The target is a FliG C-terminal domain-containing protein from Pseudomonadota.

Target sequence: KLAPLPENLVDVDDRSIQRLLQEVDSESLLIALKGAEQPLREKFLRNMSQRAADILRDDLANRGPVRLSQVENEQKAILLIVRRLAETGEMVIGSGEDTYV

Starting antibody Fv, numbered sequentially along each chain: VH: EVQLVESGGGLVKPGGSLRLSCAASGFTFSQYDMHWVRQAPGKGLEWVSSIRGSTSKTYYADSVKGRFTISRDNSGNSLFLQMNSLRVEDTAVYYCARELNDKRYYLGGYYLDNWGQGTLVTVSS VL: QSVLTQTPSASGTPGQRVTISCSGSRSNIDRFLVYWFQQFPGAAPQLLIYRNNERPSGVPARFSGSKSDTSASLAISGLRSEDEAHYYCAADDGILSDLVFGGGTKVTVL

Computed backbone of the complex, before any changes:
């Protein structure tokens, strides 16, 4: 079972998040993280260089309200990337059980 | 045409100060992060400092922290490096470089796509 | 001492393939993207490769980059006399929060 973006990714190892960050479009990540809790935001931020994290923090602070449907759409788009990377073995997802796609 | 022209280099004694300038043209200066990179004679490249276009937040190599200050004047399309407490090991050609901010990705858009011709700083007694 | 370690020199004859190595660590090459710069004598460096293996407009396809774990490579296929230059790898470093460079590799065309 795949949960929405925020919860599944907090427990993913840092190297997998770094791989995901190389694939996720900046607008998609920004909008998806507007709808995320602080622990998940910090998970992404700590896996960025200081300069990239500063840019994302500024973007999060300066971006105005976004529609919930847009947040959900971008979170789904990121989950598709996560599934693709997991299928190719480039990410490891879940609690150590087989990844269901 | 993107142009970056450094100036302000010269001969200075240890403990002295110099202020380098970089005049930018051919692009919207305020939208780009800018860097100083130096190269001691006959040696390789060493990153010195950077400053963001949007917030003007600054970053420094450990070797220059506390002695060098990077700044920018976005209305005047200029980048600066104030160098204080200069040491012999600061002798180098100092390059101004533009970082292309590939806004498509947070983790992959920062590369130095345009460089000036450099200005020589010699620190010698 | 440079943060990233490069072989100091490499050589080849026209038409050959030359490979330049760049060794780093988990704090830089492994986690972040690699850049390569070409510097001709008396000139400023020029960007050659970004995002590990992408070429800016105007850089010929015979230049290619790759990385694996903490190491990166630049390959020059079909070596030409005009490729004689110094080549520098660079990466962001997560500990230093800045751009780190290799010591450079002088490529000589025989």
């Amino acid at each position: 079972k795949l949960a929405p973006l925020p919860e599944n990714l907090v427990d993913v190892d840092d190297r997998s998040i770094q791989r995901l960050l190389q694939e996720v479009d900046s607008e998609s990540l920004l909008i998806a993280l507007k709808g995320a809790e602080q622990p998940l935001r910090e998970k992404f931020l700590r896996n960025m260089s200081q300069r990239a994290a500063d840019i994302l923090r500024d973007d999060l602070a300066n971006r105005g309200p976004v529609r919930l449907s847009q947040v959900e759409n971008e979170q789904k788009a990121i989950l598709l990337i996560v599934r693709r990377l997991a299928e190719t073995g480039e990410m490891v997802i879940g609690s150590g059980e087989d990844t269901y796609v | 045409e993107v142009q970056l022209v450094e100036s302000g280099g010269g001969l200075v004694k240890p403990g002295g100060s110099l202020r380098l300038s970089c005049a930018a043209s051919g692009f919207t200066f305020s939208q780009y992060d800018m860097h100083w990179v130096r190269q001691a004679p006959g040696k390789g490249l060493e990153w010195v400092s950077s400053i963001r276009g949007s917030t003007s937040k600054t970053y420094y190599a450990d070797s220059v922290k506390g002695r060098f200050t990077i700044s920018r004047d976005n209305s005047g399309n200029s980048l600066f490096l104030q160098m204080n407490s200069l040491r012999v090991e600061d002798t180098a050609v100092y390059y101004c470089a533009r970082e292309l901010n590939d806004k498509r990705y947070y983790l992959g858009g920062y590369y130095l796509d345009n460089w000036g011709q450099g200005t020589l700083v010699t620190v010698s007694s | 001492q440079s943060v990233l370690t490069q072989t100091p020199s490499a050589s080849g004859t026209p038409g050959q393939r030359v490979t330049i190595s760049c060794s780093g660590s988990r704090s830089n090459i492994d986690r972040f993207l690699v850049y390569w710069f070409q510097q001709f004598p008396g000139a400023a460096p020029q960007l050659l490769i970004y995002r590990n293996n992408e070429r800016p407009s105007g850089v010929p396809a015979r230049f290619s980059g790759s990385k694996s774990d903490t190491s990166a490579s630049l390959a020059i296929s079909g070596l030409r006399s005009e490729d004689e230059a110094h080549y520098y790898c660079a990466a962001d470093d997560g500990i230093l929060s800045d751009l780190v460079f290799g010591g450079g590799t002088k490529v000589t065309v025989l």

All structures and binding outcomes here were predicted by a model, and none was measured.

## Heavy-chain Tyr105Val

Tyr105, in CDR-H3, lay against the target's Glu23, Val24 and Asp25. Replacing it with valine left predicted binding about the same. Valine lost that packing but hydrogen-bonded to target Ser26 through its backbone, suggesting the ring was dispensable.

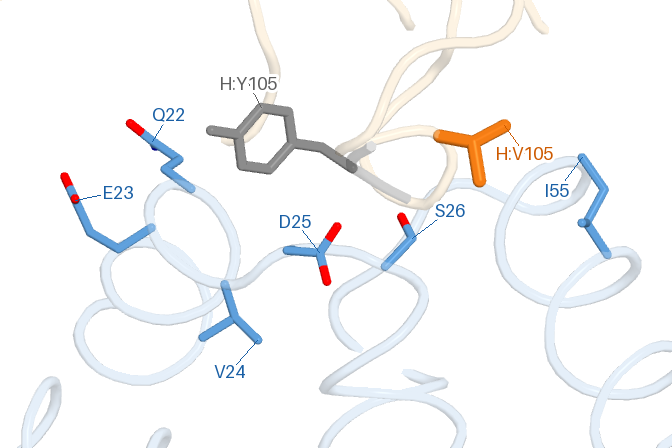
Heavy-chain Tyr105Val near target Glu23 to Ser26, with the old side chain gray, the new one orange and target residues blue. Here and below, any dashes link polar atoms that lie close in one sampled model; some don't hold up in repeat predictions, and the text doesn't count them.

## Heavy-chain Ser50Leu/light-chain Phe32Trp

Ser50 grazed target Arg51, while Phe32 rested on target Met48 and Ser49. The predicted effect of enlarging both was neutral. Leucine packed against Arg51 and tryptophan also reached Asn47, but the extra contact brought no evident benefit.

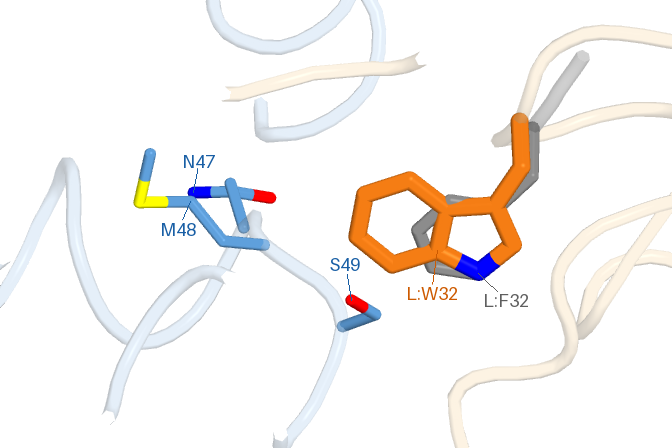
Light-chain Phe32Trp with target Asn47, Met48 and Ser49.

## Light-chain Leu33Met

Leu33, in CDR-L1, sat against target Gln22. Methionine was not expected to change affinity. It kept the same partner, as might be expected of a similarly sized hydrophobic side chain.

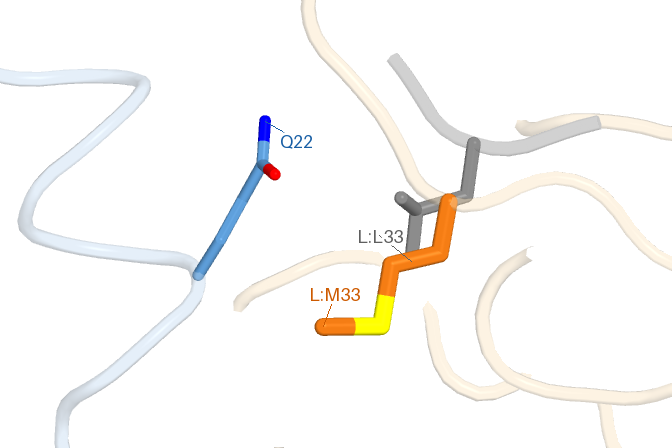
Light-chain Leu33Met beside target Gln22.

## Heavy-chain Leu107Phe/light-chain Asp92Asn

Leu107 touched target Leu21, and Asp92 had no lasting target contact. By the model, this mutant was about as likely to bind as the parent. Phenylalanine extended to Gln22 and asparagine remained unengaged, so more bulk at 107 seemed to offer little.

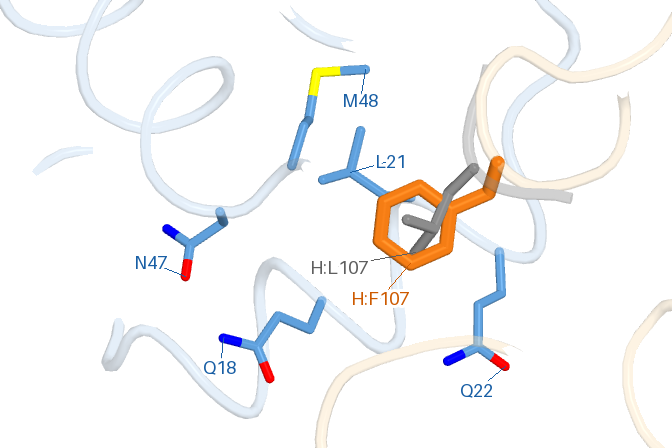
Heavy-chain Leu107Phe near target Leu21 and Gln22.

## Heavy-chain Ser50Leu/light-chain Phe32Tyr

Leucine again replaced the serine skimming target Arg51, and tyrosine replaced the phenylalanine on target Met48 and Ser49. Predicted binding held steady. Leucine packed on Arg51, and tyrosine added a hydrogen bond to the Ser49 backbone, while heavy-chain Tyr59 lost one to target Asp54. Position 32 appeared to accept various aromatic rings.

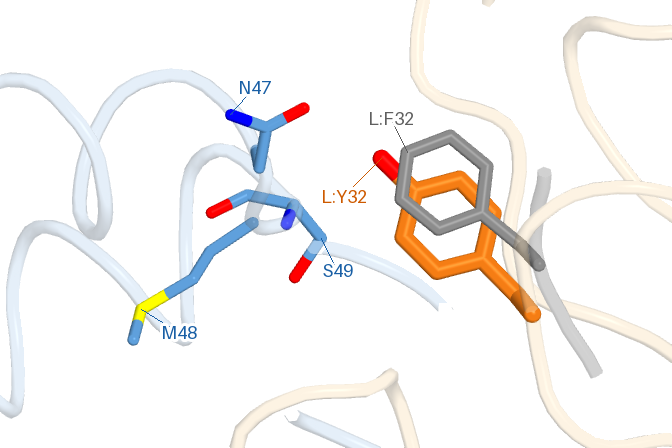
Light-chain Phe32Tyr with target Asn47, Met48 and Ser49.

## Heavy-chain Leu107Ser

Here the leucine touching target Leu21 became a small, polar serine. This was predicted to improve binding, and the mutant became the parent. Serine still touched Leu21, while heavy-chain Lys103 gained packing on target Asp25 and a backbone hydrogen bond with Ser26. A smaller residue may have let CDR-H3 settle better, although the previous mutant made those Lys103 contacts without benefit.

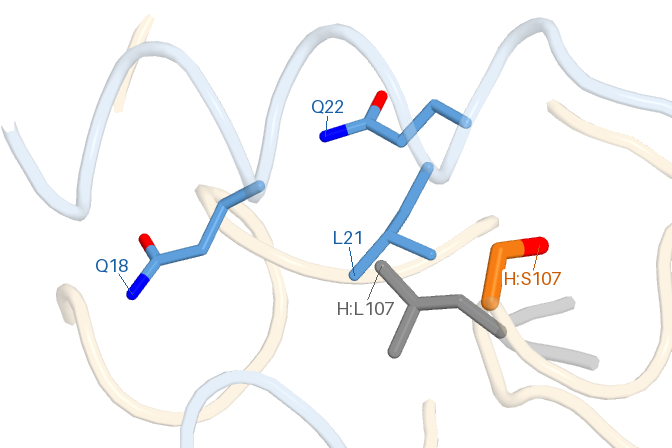
Heavy-chain Leu107Ser near target Gln18, Leu21 and Gln22.

## Light-chain Arg31Gln

Arg31 packed against target Gln18 and formed hydrogen bonds with Gln22 and the Asn47 backbone. With glutamine, expected affinity was essentially unchanged. Only the Gln18 contact survived, while heavy-chain Ser107 picked up Gln22, so arginine's charge and reach seemed unnecessary.

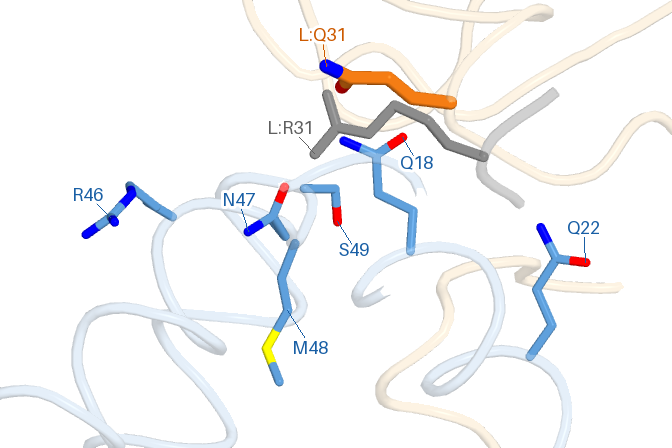
Light-chain Arg31Gln among target Gln18, Gln22 and Asn47.

## Light-chain Gly94Asn

Gly94, in CDR-L3, only brushed target Ser49. Asparagine was expected to enhance affinity and was carried forward. It lightly touched Met48, Ser49 and Gln50, and light-chain Arg31 gained a hydrogen bond to the backbone of target Arg46. Such modest changes did not clearly explain the gain, though asparagine may have steadied the loop.

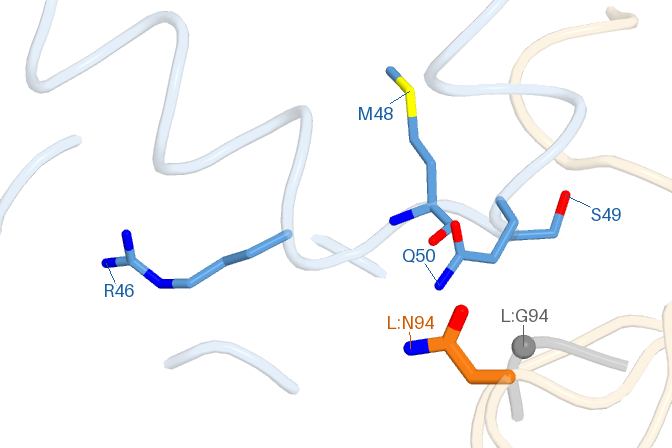
Light-chain Gly94Asn near target Met48, Ser49 and Gln50.

## Light-chain Asp30Leu/Arg31Leu

Asp30 formed a salt bridge with target Arg15, and Arg31 hydrogen-bonded to the target's Arg46 backbone. The predicted effect of making both leucine was negative. Leu30 hardly reached Arg15, and Leu31 rested on Gln18. Since Arg31 had been replaceable earlier, the lost salt bridge was a plausible cause, but neither leucine was tested alone.

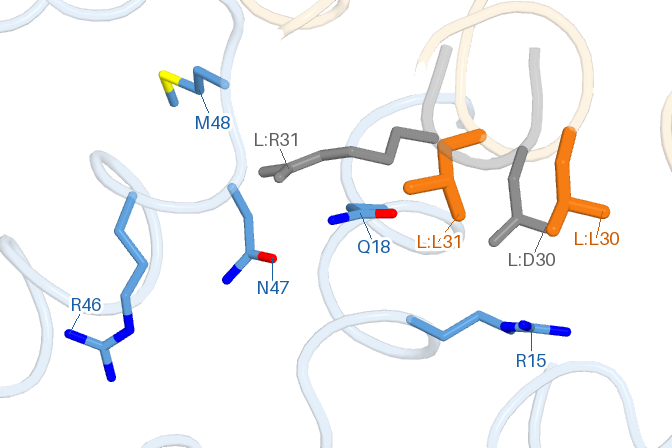
Light-chain Asp30Leu/Arg31Leu near target Arg15, Gln18 and Arg46.

## Light-chain Arg31Gln/Leu99Ala

Glutamine again replaced Arg31, now bonded to the target's Arg46 backbone, and alanine replaced Leu99, which had no stable target contact. The model found this mutant more likely to bind, making it the new parent.

Gln31 packed on Gln18, and Ala99 stayed off the target. In the heavy chain, Arg52 gained a salt bridge to target Asp59, Lys57 packed on Asp58 and Tyr59 on Asp54, while Asp33 lost its bridge to target Arg51. Trimming Leu99 may have shifted how the chains sat together, but Arg31Gln had been neutral only in an earlier parent, so the credit stayed with the pair.

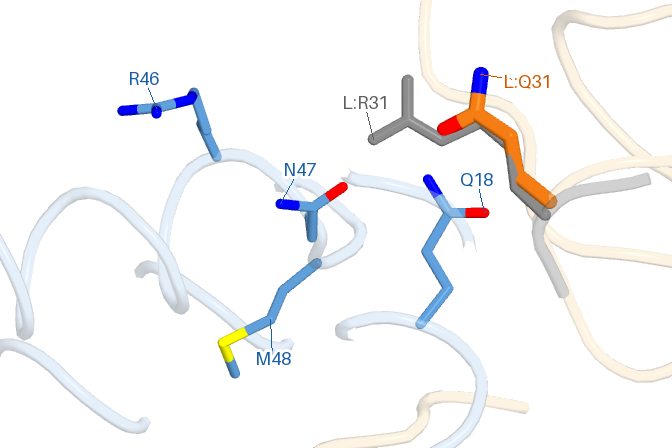
Light-chain Arg31Gln near target Gln18 and Arg46.

## Light-chain Leu33Val

The leucine against target Gln22 was shortened to valine. This made no real difference to predicted binding. Valine still reached Gln22, and heavy-chain Arg104 and light-chain Asn52 gained hydrogen bonds to that residue, perhaps offsetting the one light-chain Arg51 lost.

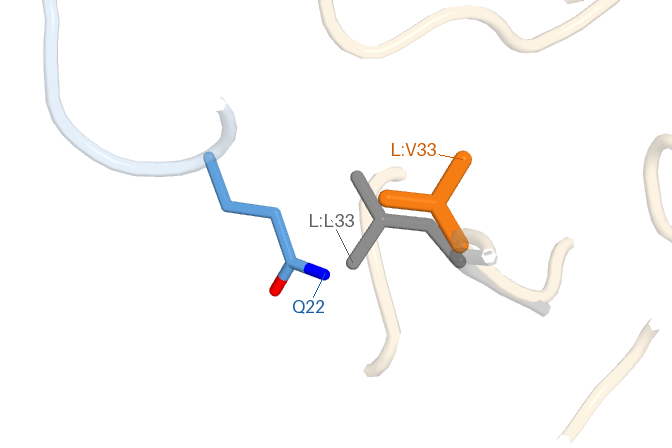
Light-chain Leu33Val beside target Gln22.

## Heavy-chain Tyr32Ser

Tyr32, in CDR-H1, had no persistent contact with the target. Expected affinity stayed level with serine. The new residue made no lasting contact either, consistent with a position outside the interface.

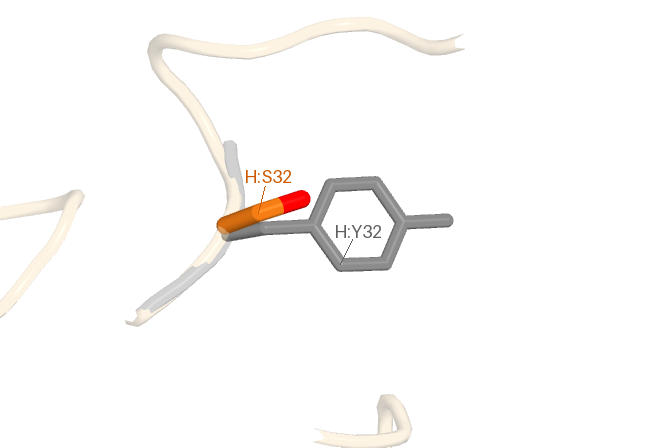
Heavy-chain Tyr32Ser, with no target residue close enough to draw.

## Heavy-chain Ser50Gly/light-chain Leu33Gln

Ser50 lay at the edge of target Arg51, and Leu33 leaned on target Gln22. The mutant was neither more nor less likely to bind, by the model. Glycine gave up the faint contact, while glutamine still packed on Gln22, suggesting that position 33 need not be hydrophobic.

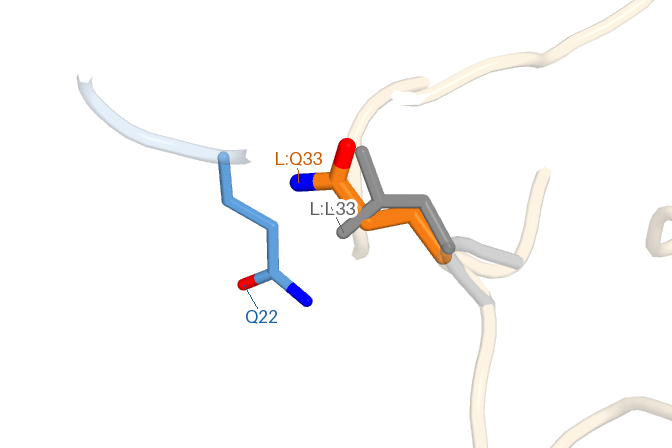
Light-chain Leu33Gln beside target Gln22.

## Heavy-chain Tyr59Trp/Tyr106Val

Tyr59 packed on target Arg51 and Asp54 and hydrogen-bonded to the latter. Tyr106 nestled among target Ser26, Leu29, Met48, Ile55 and Leu56, with hydrogen bonds to Ser26 and Asp59. The two substitutions were predicted to impair binding.

Trp59 kept its predecessor's contacts and added Ile55. Val106, however, touched only Leu21 and Gln22, and heavy-chain Lys103 and Tyr105 each lost a hydrogen bond to Ser26. Valine was probably too short to fill the hydrophobic patch, though it was not tested separately.

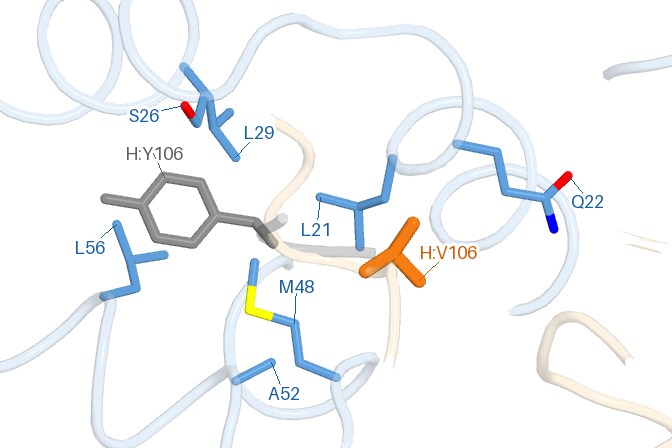
Heavy-chain Tyr106Val with target Leu21, Gln22, Ser26, Leu29, Met48 and Leu56.

## Heavy-chain Arg104Tyr/light-chain Ser97Gly

Arg104 lay along target Glu23 and Val24 and formed a salt bridge with Asp25, while Ser97 grazed target Gln50. This pair was expected to reduce affinity. Tyrosine packed along Gln22 to Asp25, and glycine still grazed Gln50. Broader packing apparently could not replace a positive charge beside this acidic stretch.

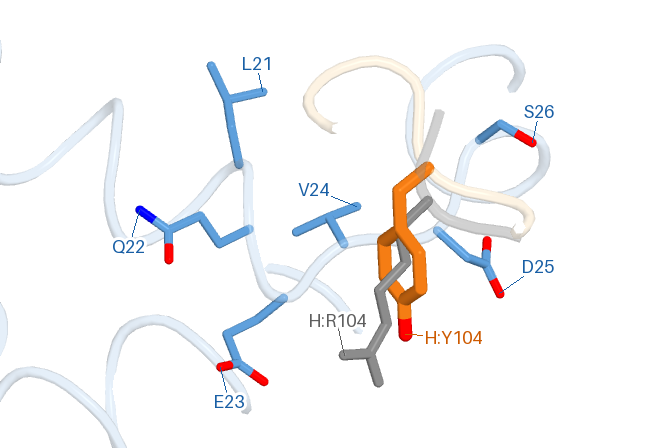
Heavy-chain Arg104Tyr along target Gln22 to Asp25.

## Heavy-chain Gly108Glu/light-chain Leu33Val

Gly108 just touched target Ser49 and Ala52, and Leu33 met target Gln22. The predicted effect was strongly negative. Valine kept its contact, but glutamate found no steady partner, and heavy-chain Arg104, Tyr105 and Tyr106 lost their packing on target Val24, Ile55 and Leu29, respectively. Leu33Val alone had been neutral in this parent, which implicated Gly108Glu. A long, charged side chain probably did not fit and disturbed CDR-H3.

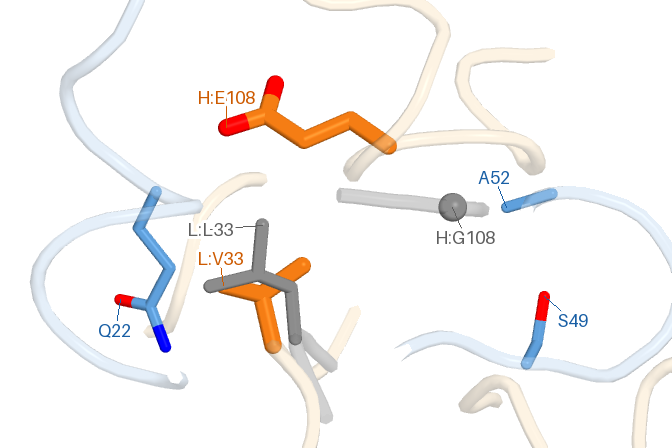
Heavy-chain Gly108Glu and light-chain Leu33Val with target Gln22, Ser49 and Ala52.

## Light-chain Ser97Gly

The serine skimming target Gln50 was now changed to glycine on its own. Predicted binding was comparable to the parent's. Glycine lightly touched target Gln50 and Arg51, and its neutrality pointed to Arg104Tyr as the source of the earlier pair's loss.

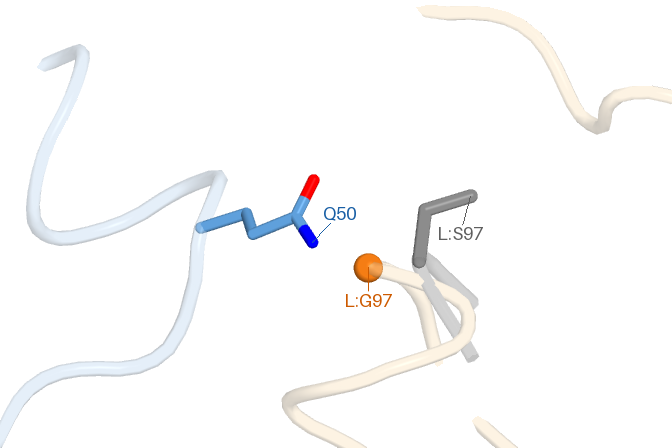
Light-chain Ser97Gly near target Gln50.

## What the predictions favor

The best design carried heavy-chain Leu107Ser and light-chain Arg31Gln/Gly94Asn/Leu99Ala. It had a confidently modelled interface and was predicted to bind far better than the starting antibody.

Final sequence: VH: EVQLVESGGGLVKPGGSLRLSCAASGFTFSQYDMHWVRQAPGKGLEWVSSIRGSTSKTYYADSVKGRFTISRDNSGNSLFLQMNSLRVEDTAVYYCARELNDKRYYSGGYYLDNWGQGTLVTVSS VL: QSVLTQTPSASGTPGQRVTISCSGSRSNIDQFLVYWFQQFPGAAPQLLIYRNNERPSGVPARFSGSKSDTSASLAISGLRSEDEAHYYCAADDNILSDAVFGGGTKVTVL

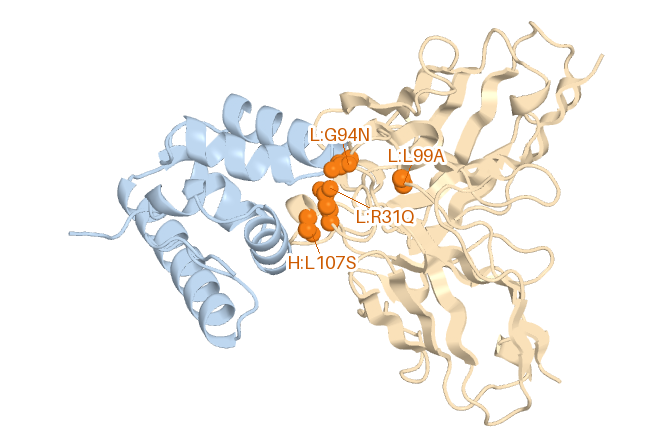
The final complex, with the target pale blue, the antibody pale orange and side chains that differ from the start as orange spheres.

The predictions favor a large aromatic residue at heavy-chain 106, where tyrosine covered the target's Leu29, Met48, Ile55 and Leu56 and hydrogen-bonded to Asp59. Around it, they favor small residues, serine at 107 and glycine at 108, and a CDR-H3 backbone able to hydrogen-bond with target Ser26.

Complementary charges surrounded this center. Heavy-chain Lys103 and Arg104 met target Asp25, while heavy-chain Arg52 and Lys57 met the acidic Asp54, Asp58 and Asp59. Heavy-chain Glu99 paired with target Arg51, and light-chain Asp30 with target Arg15. Of these, only Arg104 and Asp30 were varied.

In the light chain, the model favors asparagine at 94 and the combination of glutamine at 31 with alanine at 99. Position 32 accepted each aromatic tried, and position 33 was permissive, as was heavy-chain 50. Added packing alone generally brought no predicted gain. The changes to avoid are those that appeared to empty the hydrophobic patch, remove the salt bridges to Asp25 or Arg15, or put a bulky, charged residue at heavy-chain 108.